Reshaping an antibody against a bacterial YCII-related protein

A lysine sat among glutamines and aromatic residues on a helical face of the target, a bacterial YCII-related domain-containing protein. The binder was an antibody Fv, with its heavy and light chains each numbered sequentially. All structures and binding effects described here were inferred by computation, and none was observed experimentally.

Target sequence: MSDVTHYLYKIQPSRPEMLTHGPTPKEAEIVSQHFAYLKQLTEQGVVILAGRTLNTDESSFGIVILQADSETTARQVMNHDPAVKHEVMHAELFPYRIALMAQNDGP

Starting antibody, the initial parent sequence: VH: EVKLQQSGAELVKPGASVKLSCTASGFTLRNYFIHWVKQRPGQGLEWIGRILLKRDSTKYDPKFQGKATITVDMYSNIAYLRLTSLTSEDTAVYYCGRWFYIEDASLWGAGTTVTVSS VL: DIELTQSPSSVPVTLGESVSISCRSSTSLGNDEYSGEFYWFLQRPGQSPQLLIYYVSLRFSGVSDRFSGSGSGTDFTLRISRVEAGDFGVYYCLQDFQSPLTFGSGTKLEIK

In silico complex, binder last:
């Protein structure tokens, strides 16, 4: 594990009705902060990719793929996510290998 | 223990250049956005730009393009702001900052006063 | 560039009173999915600025719960309850939704 440089955390709503009936005002505020957190980490190069499935049933999930030098650091990134910290979502961390990635053609 | 220490006051003549330093202790500058902010006497805060050495990424407010250059020396862990073609409009306090990454990571230097006087 | 206009520009306050500071953006700071790259700073006399509120409403570590942030779109508010002597200074909002980052015009909180 000393050679692991990427991690993935899988993230899902703590309250499933957030997807089917919409978020409460507090949930919407935290989800907005969660997006800002991930956007800034992506700009910093810590987050490689963040996204979610578009289905609304209980199989829905999001993923965050990140770079870190240790599992401890990766877990700090996951736990500081506002959605995780405030329990609007729950998350699970995995060591991860990026096996293939499409090249960005750029403008 | 984590801090940014800025260089001392500068008195400079119009047309000259000056290079201000911001030394990081307790963390590596390479891994964080480092911002520079200008505050003229009695006035508000103006964002100059930021650097992230890890991604070789530097951004400026367009009105400081050509006036300001932001760099980092990773061996000394010092961020620099170079100001050129100084005028009285450049008389200000200049702050460096590390901010907005995670809730516990916001930090400002004490500022460096630059006075441009004939 | 996004302009942030703060109001009032100055407000005299008696110790123990509550006050609200407004910051209005020239354009909406967000989209259908998020609005959260908005911050509040306090600059006490003779000091560098310090972060109070990040992501609209989250208090920075060590900031009293007397401070609360709220808002969305173009309108944002910082509320300070039970004003104390250490709260006097100039408050600035900041947006990082769109480059360049821009500070608000400032609101000076001063003793009445």
């Amino acid at each position: 594990m000393s050679d692991v440089t990427h991690y993935l955390y899988k993230i899902q709503p703590s309250r499933p009705e957030m997807l089917t009936h919409g978020p409460t005002p507090k949930e919407a505020e935290i989800v907005s902060q969660h997006f800002a957190y991930l956007k800034q980490l992506t700009e910093q190069g810590v987050v490689i990719l963040a996204g979610r499935t578009l289905n609304t049933d209980e199989s829905s999930f999001g993923i965050v793929i990140l770079q870190a030098d240790s599992e401890t650091t990766a877990r700090q990134v996951m736990n500081h996510d506002p959605a995780v910290k405030h329990e609007v979502m729950h998350a699970e961390l995995f060591p991860y290998r990026i096996a293939l990635m499409a090249q960005n053609d750029g403008p | 223990e984590v801090k940014l220490q800025q260089s001392g006051a500068e008195l400079v003549k119009p047309g000259a250049s000056v290079k201000l330093s911001c030394t990081a202790s307790g963390f590596t500058l390479r891994n964080y956005f480092i911002h520079w902010v200008k505050q003229r006497p009695g006035q508000g805060l103006e964002w100059i730009g930021r650097i992230l050495l890890k991604r070789d990424s530097t951004k400026y407010d367009p009105k400081f393009q050509g006036k300001a250059t932001i760099t980092v020396d990773m061996y000394s862990n010092i961020a620099y702001l170079r100001l050129t073609s100084l005028t009285s409009e450049d008389t200000a306090v200049y702050y460096c900052g590390r901010w907005f990454y995670i809730e516990d990571a916001s930090l400002w230097g004490a500022g460096t006063t630059v006075t441009v006087s004939s | 560039d996004i302009e942030l206009t703060q109001s009032p520009s100055s407000v005299p306050v008696t110790l123990g009173e509550s006050v609200s500071i407004s910051c209005r953006s020239s354009t909406s700071l967000g989209n259908d999915e998020y609005s959260g790259e908005f911050y509040w700073f306090l600059q006490r006399p003779g000091q560098s600025p310090q972060l109070l509120i990040y992501y609209v409403s989250l208090r920075f570590s060590g900031v009293s719960d007397r401070f609360s942030g709220s808002g969305s779109g173009t309108d944002f508010t910082l509320r300070i309850s039970r004003v104390e002597a250490g709260d006097f200074g100039v408050y600035y909002c900041l947006q990082d939704f769109q480059s360049p980052l821009t500070f608000g015009s400032g609101t000076k909180l001063e003793i009445k």

The first variant combined heavy R50Y with light L58H, both in second CDRs. R50 had no stable target contact, while L58 rested against target Q33. The result was a large predicted loss. No reliable bound arrangement emerged, and neither replacement could be blamed individually.

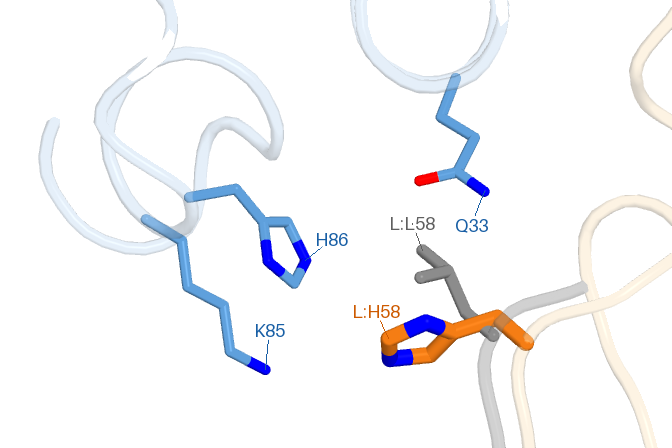
Light L58H near target Q33, K85 and H86, with the old side chain gray, the new one orange and the target blue. Here and below, any dashes link polar atoms that lie close in one sampled model; some don't hold up in repeat predictions, and the text doesn't count them.

The next variant carried heavy Y32F, heavy Y101F and light L58G. Y32 made no lasting contact, Y101 in CDR-H3 lay against target L41, Q44 and V46, and L58 met Q33. Predicted affinity decreased. Docking was uncertain, so the missing hydroxyls and the missing leucine side chain all remained suspects.

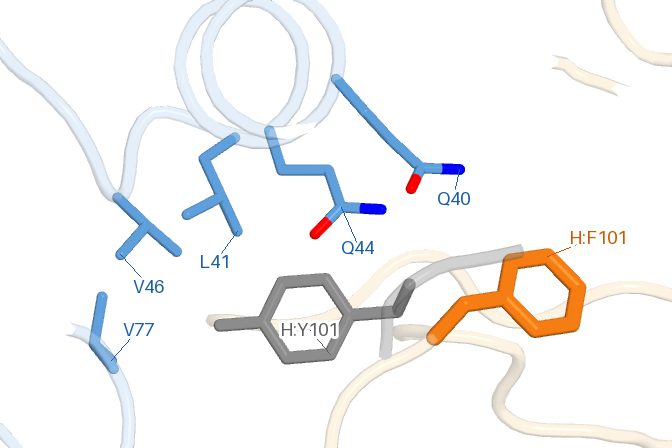
Heavy Y101F with target Q40, L41, Q44, V46 and V77.

Light Y55H altered a CDR-L2 tyrosine that covered target Q33, A36 and Y37, with a backbone hydrogen bond to Q33 and another hydrogen bond to Q40. This was predicted to weaken binding severely, and the complex became poorly defined. Histidine was probably too short to cover the helix and also reach Q40.

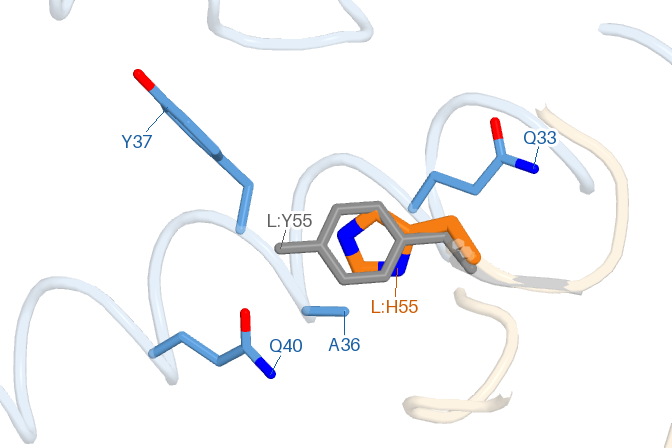
Light Y55H, overlaid on the earlier pose, with target Q33, A36, Y37 and Q40.

Light Y55H was then combined with heavy L52N and light G36Y. L52 in CDR-H2 leaned on target Q44, and G36 in CDR-L1 grazed target A36. The predicted loss was again large, without a trustworthy pose. Y55H alone could account for that, leaving the other two unjudged.

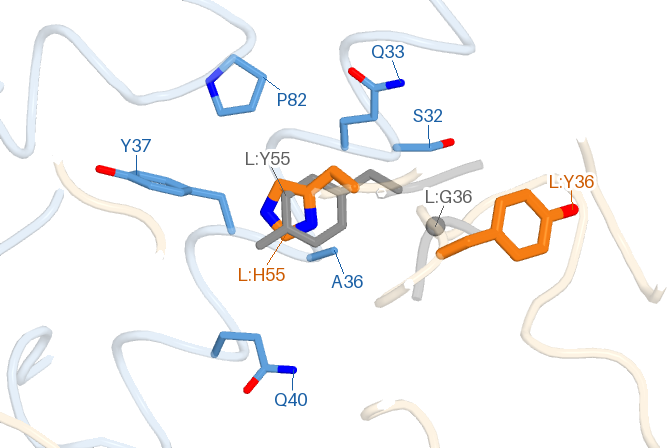
Light Y55H and G36Y with target S32, Q33, A36, Y37, Q40 and P82.

In CDR-L1, light Y34E exchanged a ring lying against target S32, F35 and K39 for an acid. It was predicted to be harmful. A glutamate might have paired with the lysine, but the model was too uncertain to show whether it did.

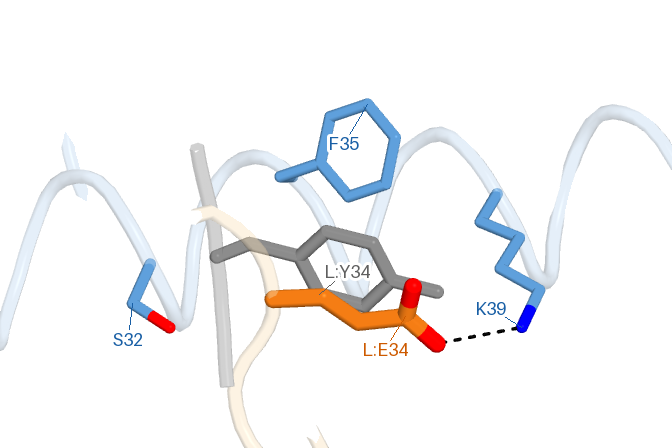
Light Y34E with target S32, F35 and K39.

Heavy F33L shrank a CDR-H1 side chain that pressed against target E43 and Q44. Predicted affinity fell sharply. No dependable pose was found; perhaps leucine filled too little space with these particular neighbors around it.

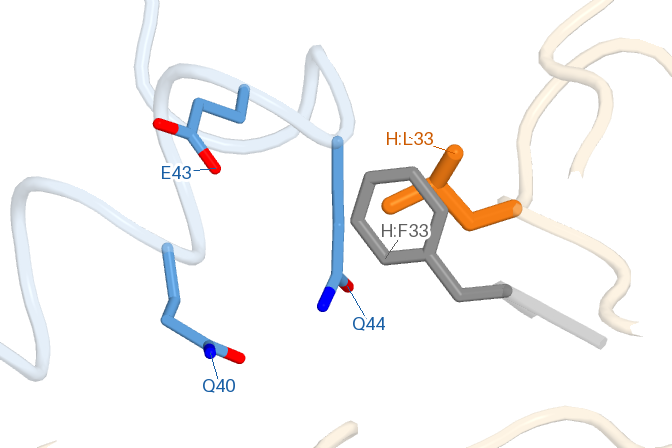
Heavy F33L with target Q40, E43 and Q44.

Nearby, heavy N31D charged a residue that only brushed target Q44. The replacement was predicted to be harmless but no help, and was not kept. The aspartate found no steady partner, consistent with a peripheral position.

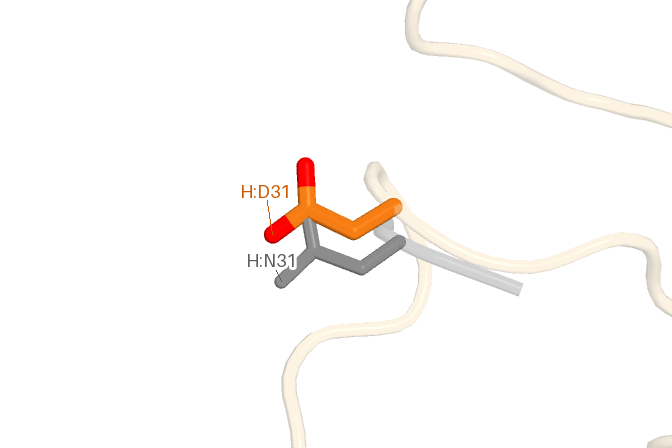
Heavy N31D, with no target residue close enough to draw.

Heavy R50F was paired with light Y55Q, replacing the arginine without a steady contact and the tyrosine spanning target Q33 to Q40. A large predicted loss followed, with no credible docking. Glutamine could hydrogen bond but offered no ring for packing, though R50F may also have contributed.

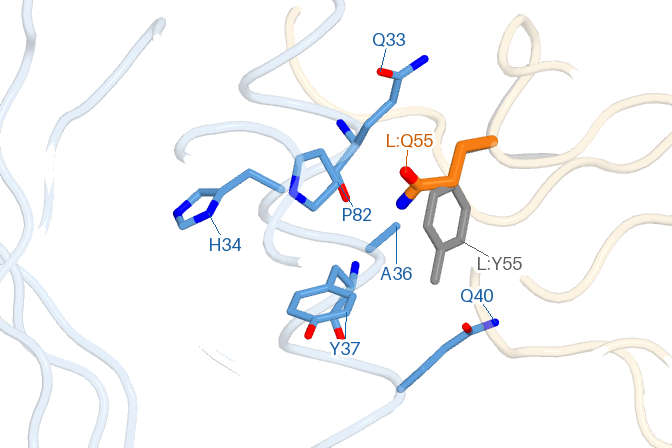
Light Y55Q, overlaid on the earlier pose, with target Q33, H34, A36, Y37, Q40 and P82.

Another variant joined heavy R55Y to light L58I. R55 in CDR-H2 bonded to the backbone of target T42 and lay against G45, while L58 touched Q33. The pair was predicted to weaken binding greatly. The pose was unresolved, and either the lost arginine or isoleucine's different branching could have been responsible.

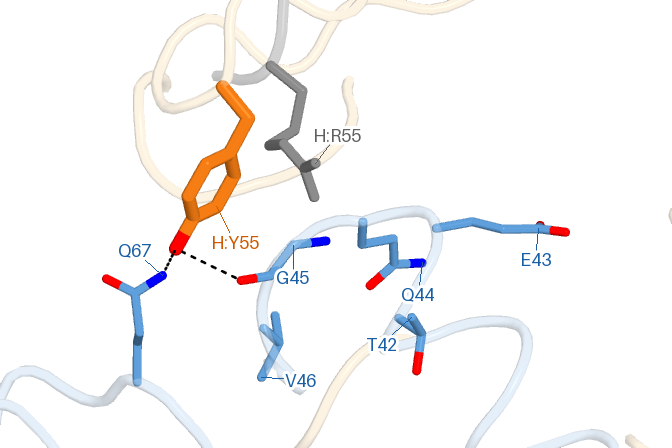
Heavy R55Y with target T42, E43, Q44, G45, V46 and Q67.

Light Y55S put a small hydroxyl side chain in place of the ring over target Q33, A36 and Y37. It was predicted to be very harmful and gave no settled pose. Together with histidine and glutamine, serine suggested that polarity could not substitute for tyrosine's reach and surface.

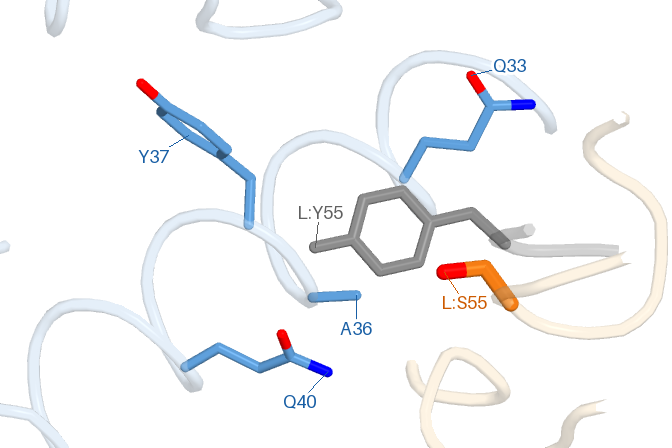
Light Y55S with target Q33, A36, Y37 and Q40.

Light S57A removed a hydroxyl from a CDR-L2 residue that hydrogen bonded to target E29 and Q33. Predicted affinity decreased. The arrangement was uncertain, but so small a replacement pointed to those bonds as the likely cost.

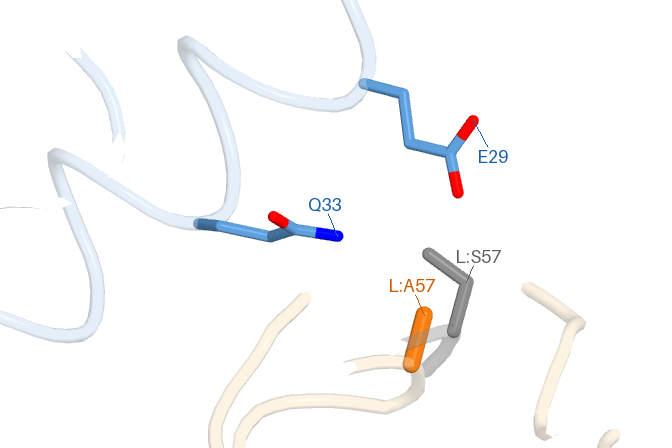
Light S57A with target E29 and Q33.

Light Y34D placed a short acid where tyrosine had met target S32, F35 and K39. This brought a predicted gain and became the parent sequence. D34 stayed against F35 and formed a salt bridge with K39, while light E37 lost its own. Heavy K54 also gained contacts with target G45, and heavy E103 with target H80. Since glutamate had fared differently, charge alone was no explanation; aspartate's shorter reach presumably positioned the carboxylate better.

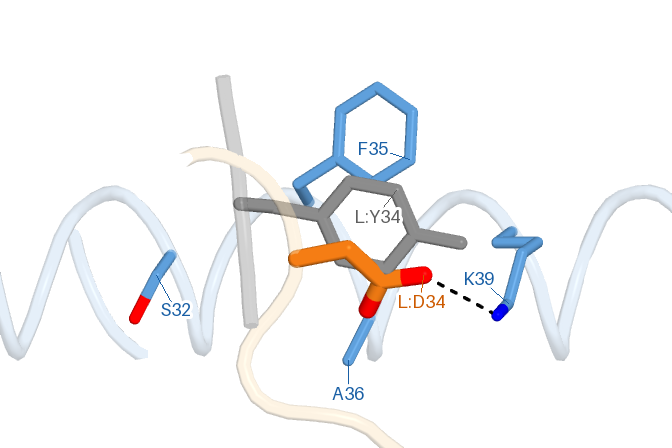
Light Y34D with target S32, F35, A36 and K39.

On this background came heavy W99F, light S35Q and light Y39R. In the current model only S35 engaged the target steadily, bonding backbone to backbone with S32 and touching S32 and Q33. The outcome was a predicted loss. Q35 kept those contacts and added a hydrogen bond to Q33, while F99 and R39 found no partners. Heavy I102 left target Y37 and heavy K54 left G45, but the contacts identified no single cause.

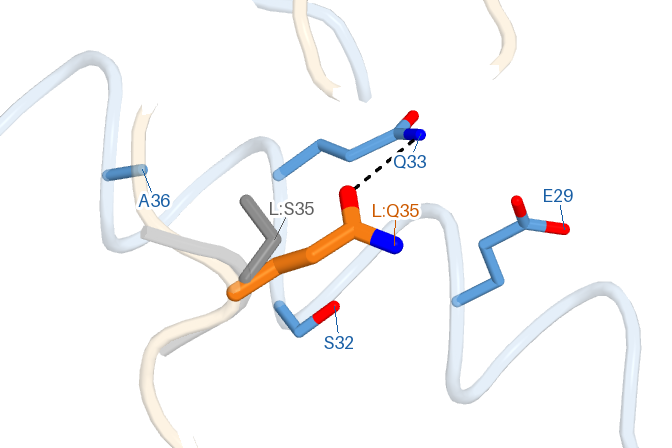
Light S35Q with target E29, S32, Q33 and A36.

Heavy F33L and L52N were next made together, at positions that both rested on target Q44. They were predicted to strengthen binding and were carried forward. L33 still touched Q44, and N52 hydrogen bonded to its backbone. Elsewhere, heavy N31 reached target D69, heavy K54 shifted from G45 to V46, and light E37 regained K39, although heavy F100 lost a bond to Q40. Because F33L alone had been harmful in the starting antibody, its effect apparently depended on context, whether N52, light D34 or both.

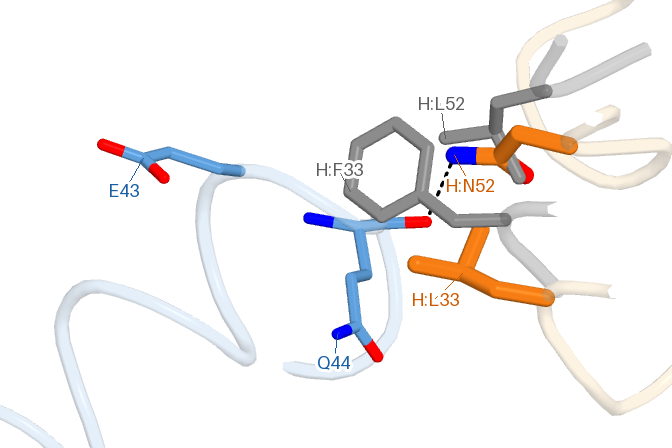
Heavy L52N and F33L with target E43 and Q44.

Heavy R55I and Y101E replaced the arginine bonding to the backbone of target T42 and E43, and the tyrosine against L41 and V46. Predicted affinity dropped steeply. I55 merely skimmed E43, Q44 and G45, E101 scarcely reached H80, and heavy I102 lost H80. Isoleucine could donate no side-chain hydrogen bond and glutamate ill suited a hydrophobic patch, so both plausibly contributed.

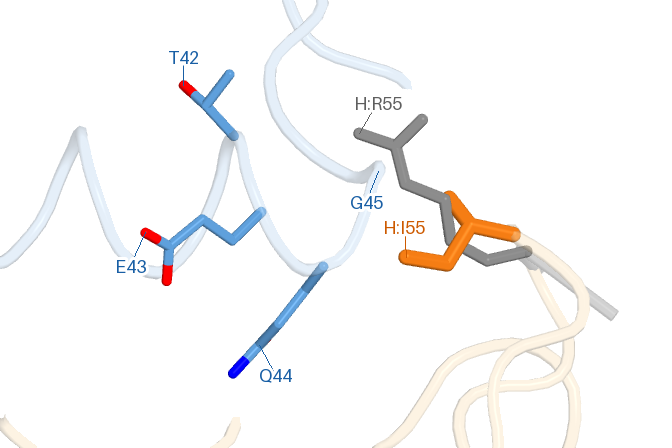
Heavy R55I with target T42, E43, Q44 and G45.

A further variant combined heavy K54L, heavy R55K and light F97E. K54 lay on target V46, R55 held the T42 and E43 backbone, and F97 in CDR-L3 hardly touched K39. The predicted gain made this the new parent sequence. L54 remained on V46, K55 bonded to the E43 backbone while contacting Q44 and G45, and E97 formed a salt bridge with K39. Each made chemical sense, with leucine against valine, a donor retained and another acid at the lysine, but their shares could not be separated.

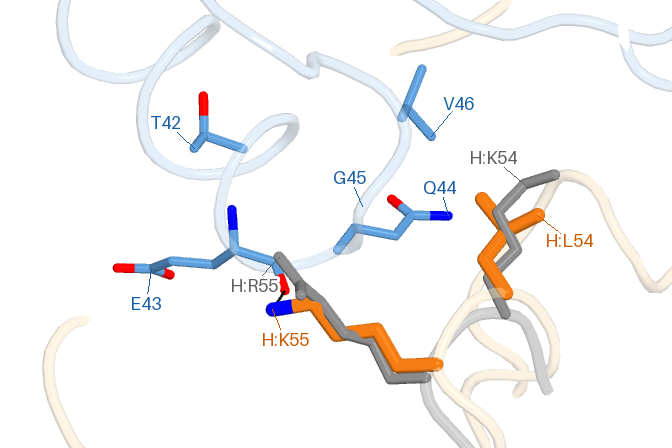
Heavy R55K and K54L with target T42, E43, Q44, G45 and V46.

Light L58V shortened a side chain that now touched both target Q33 and P82. It was predicted to be strongly harmful. Valine kept Q33 but lost P82, suggesting that leucine's length and shape were needed to bridge the two.

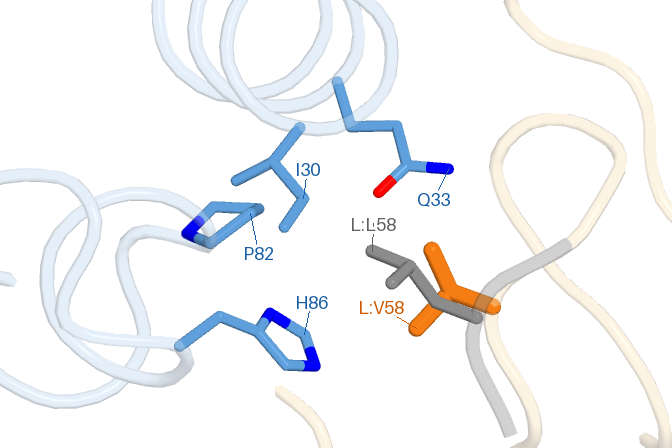
Light L58V with target I30, Q33, P82 and H86.

Light D34N and D96E altered the acid engaging target F35 and K39 and the CDR-L3 acid hydrogen bonded to Q40. Predicted affinity decreased. N34 kept F35 and E96 kept Q40, but the salt bridges to K39 from both position 34 and light E97 disappeared. Neutralizing D34 seemed the likelier cause, though it was not isolated.

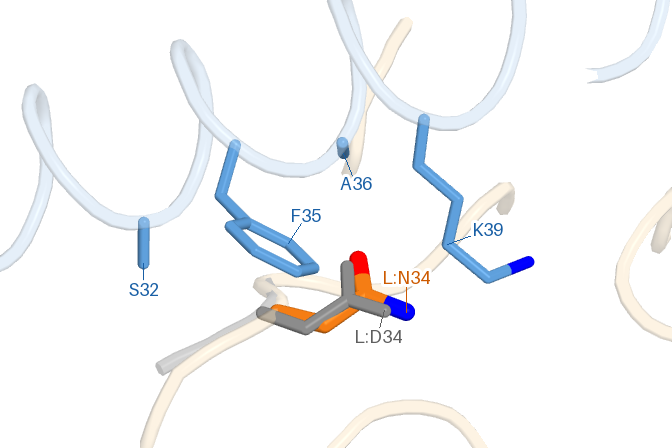
Light D34N with target S32, F35, A36 and K39.

The best design overall carried heavy F33L, L52N, K54L and R55K with light Y34D and F97E. It showed a large predicted gain over the start and a confidently modelled interface.

Final antibody: VH: EVKLQQSGAELVKPGASVKLSCTASGFTLRNYLIHWVKQRPGQGLEWIGRINLLKDSTKYDPKFQGKATITVDMYSNIAYLRLTSLTSEDTAVYYCGRWFYIEDASLWGAGTTVTVSS VL: DIELTQSPSSVPVTLGESVSISCRSSTSLGNDEDSGEFYWFLQRPGQSPQLLIYYVSLRFSGVSDRFSGSGSGTDFTLRISRVEAGDFGVYYCLQDEQSPLTFGSGTKLEIK

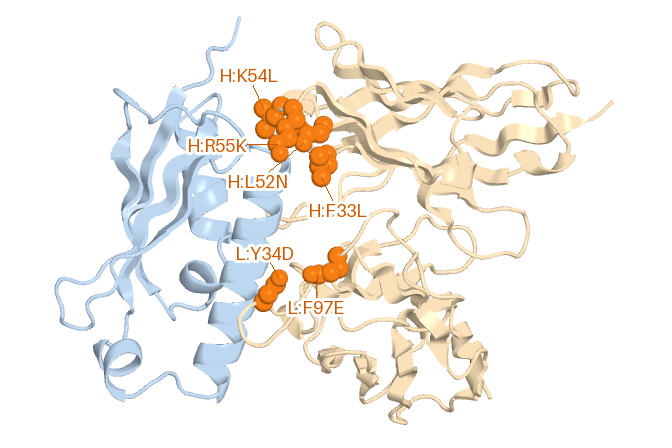
The final complex, with the target pale blue, the binder pale orange and side chains differing from the start as orange spheres.

For this target, the predictions favored acids around K39, with aspartate at light 34 and, less certainly, glutamate at light 97. They favored tyrosine at light 55 across target Q33, A36 and Y37, sharing Q40 with light Y39 and D96. Light 57 was best left as a serine bonding to E29 and Q33, and light 58 as a leucine reaching P82. On the heavy chain, the preferred combination placed L33 and N52 at target Q44, L54 on V46, a basic donor at 55 toward the E43 backbone, and Y101 against Y37 and L41, although most of these were judged only in groups. The predictions argued against shrinking light Y55 or L58, removing the light S57 hydroxyl, using glutamate or probably asparagine at light 34, and giving up the heavy 55 donor together with the Y101 ring.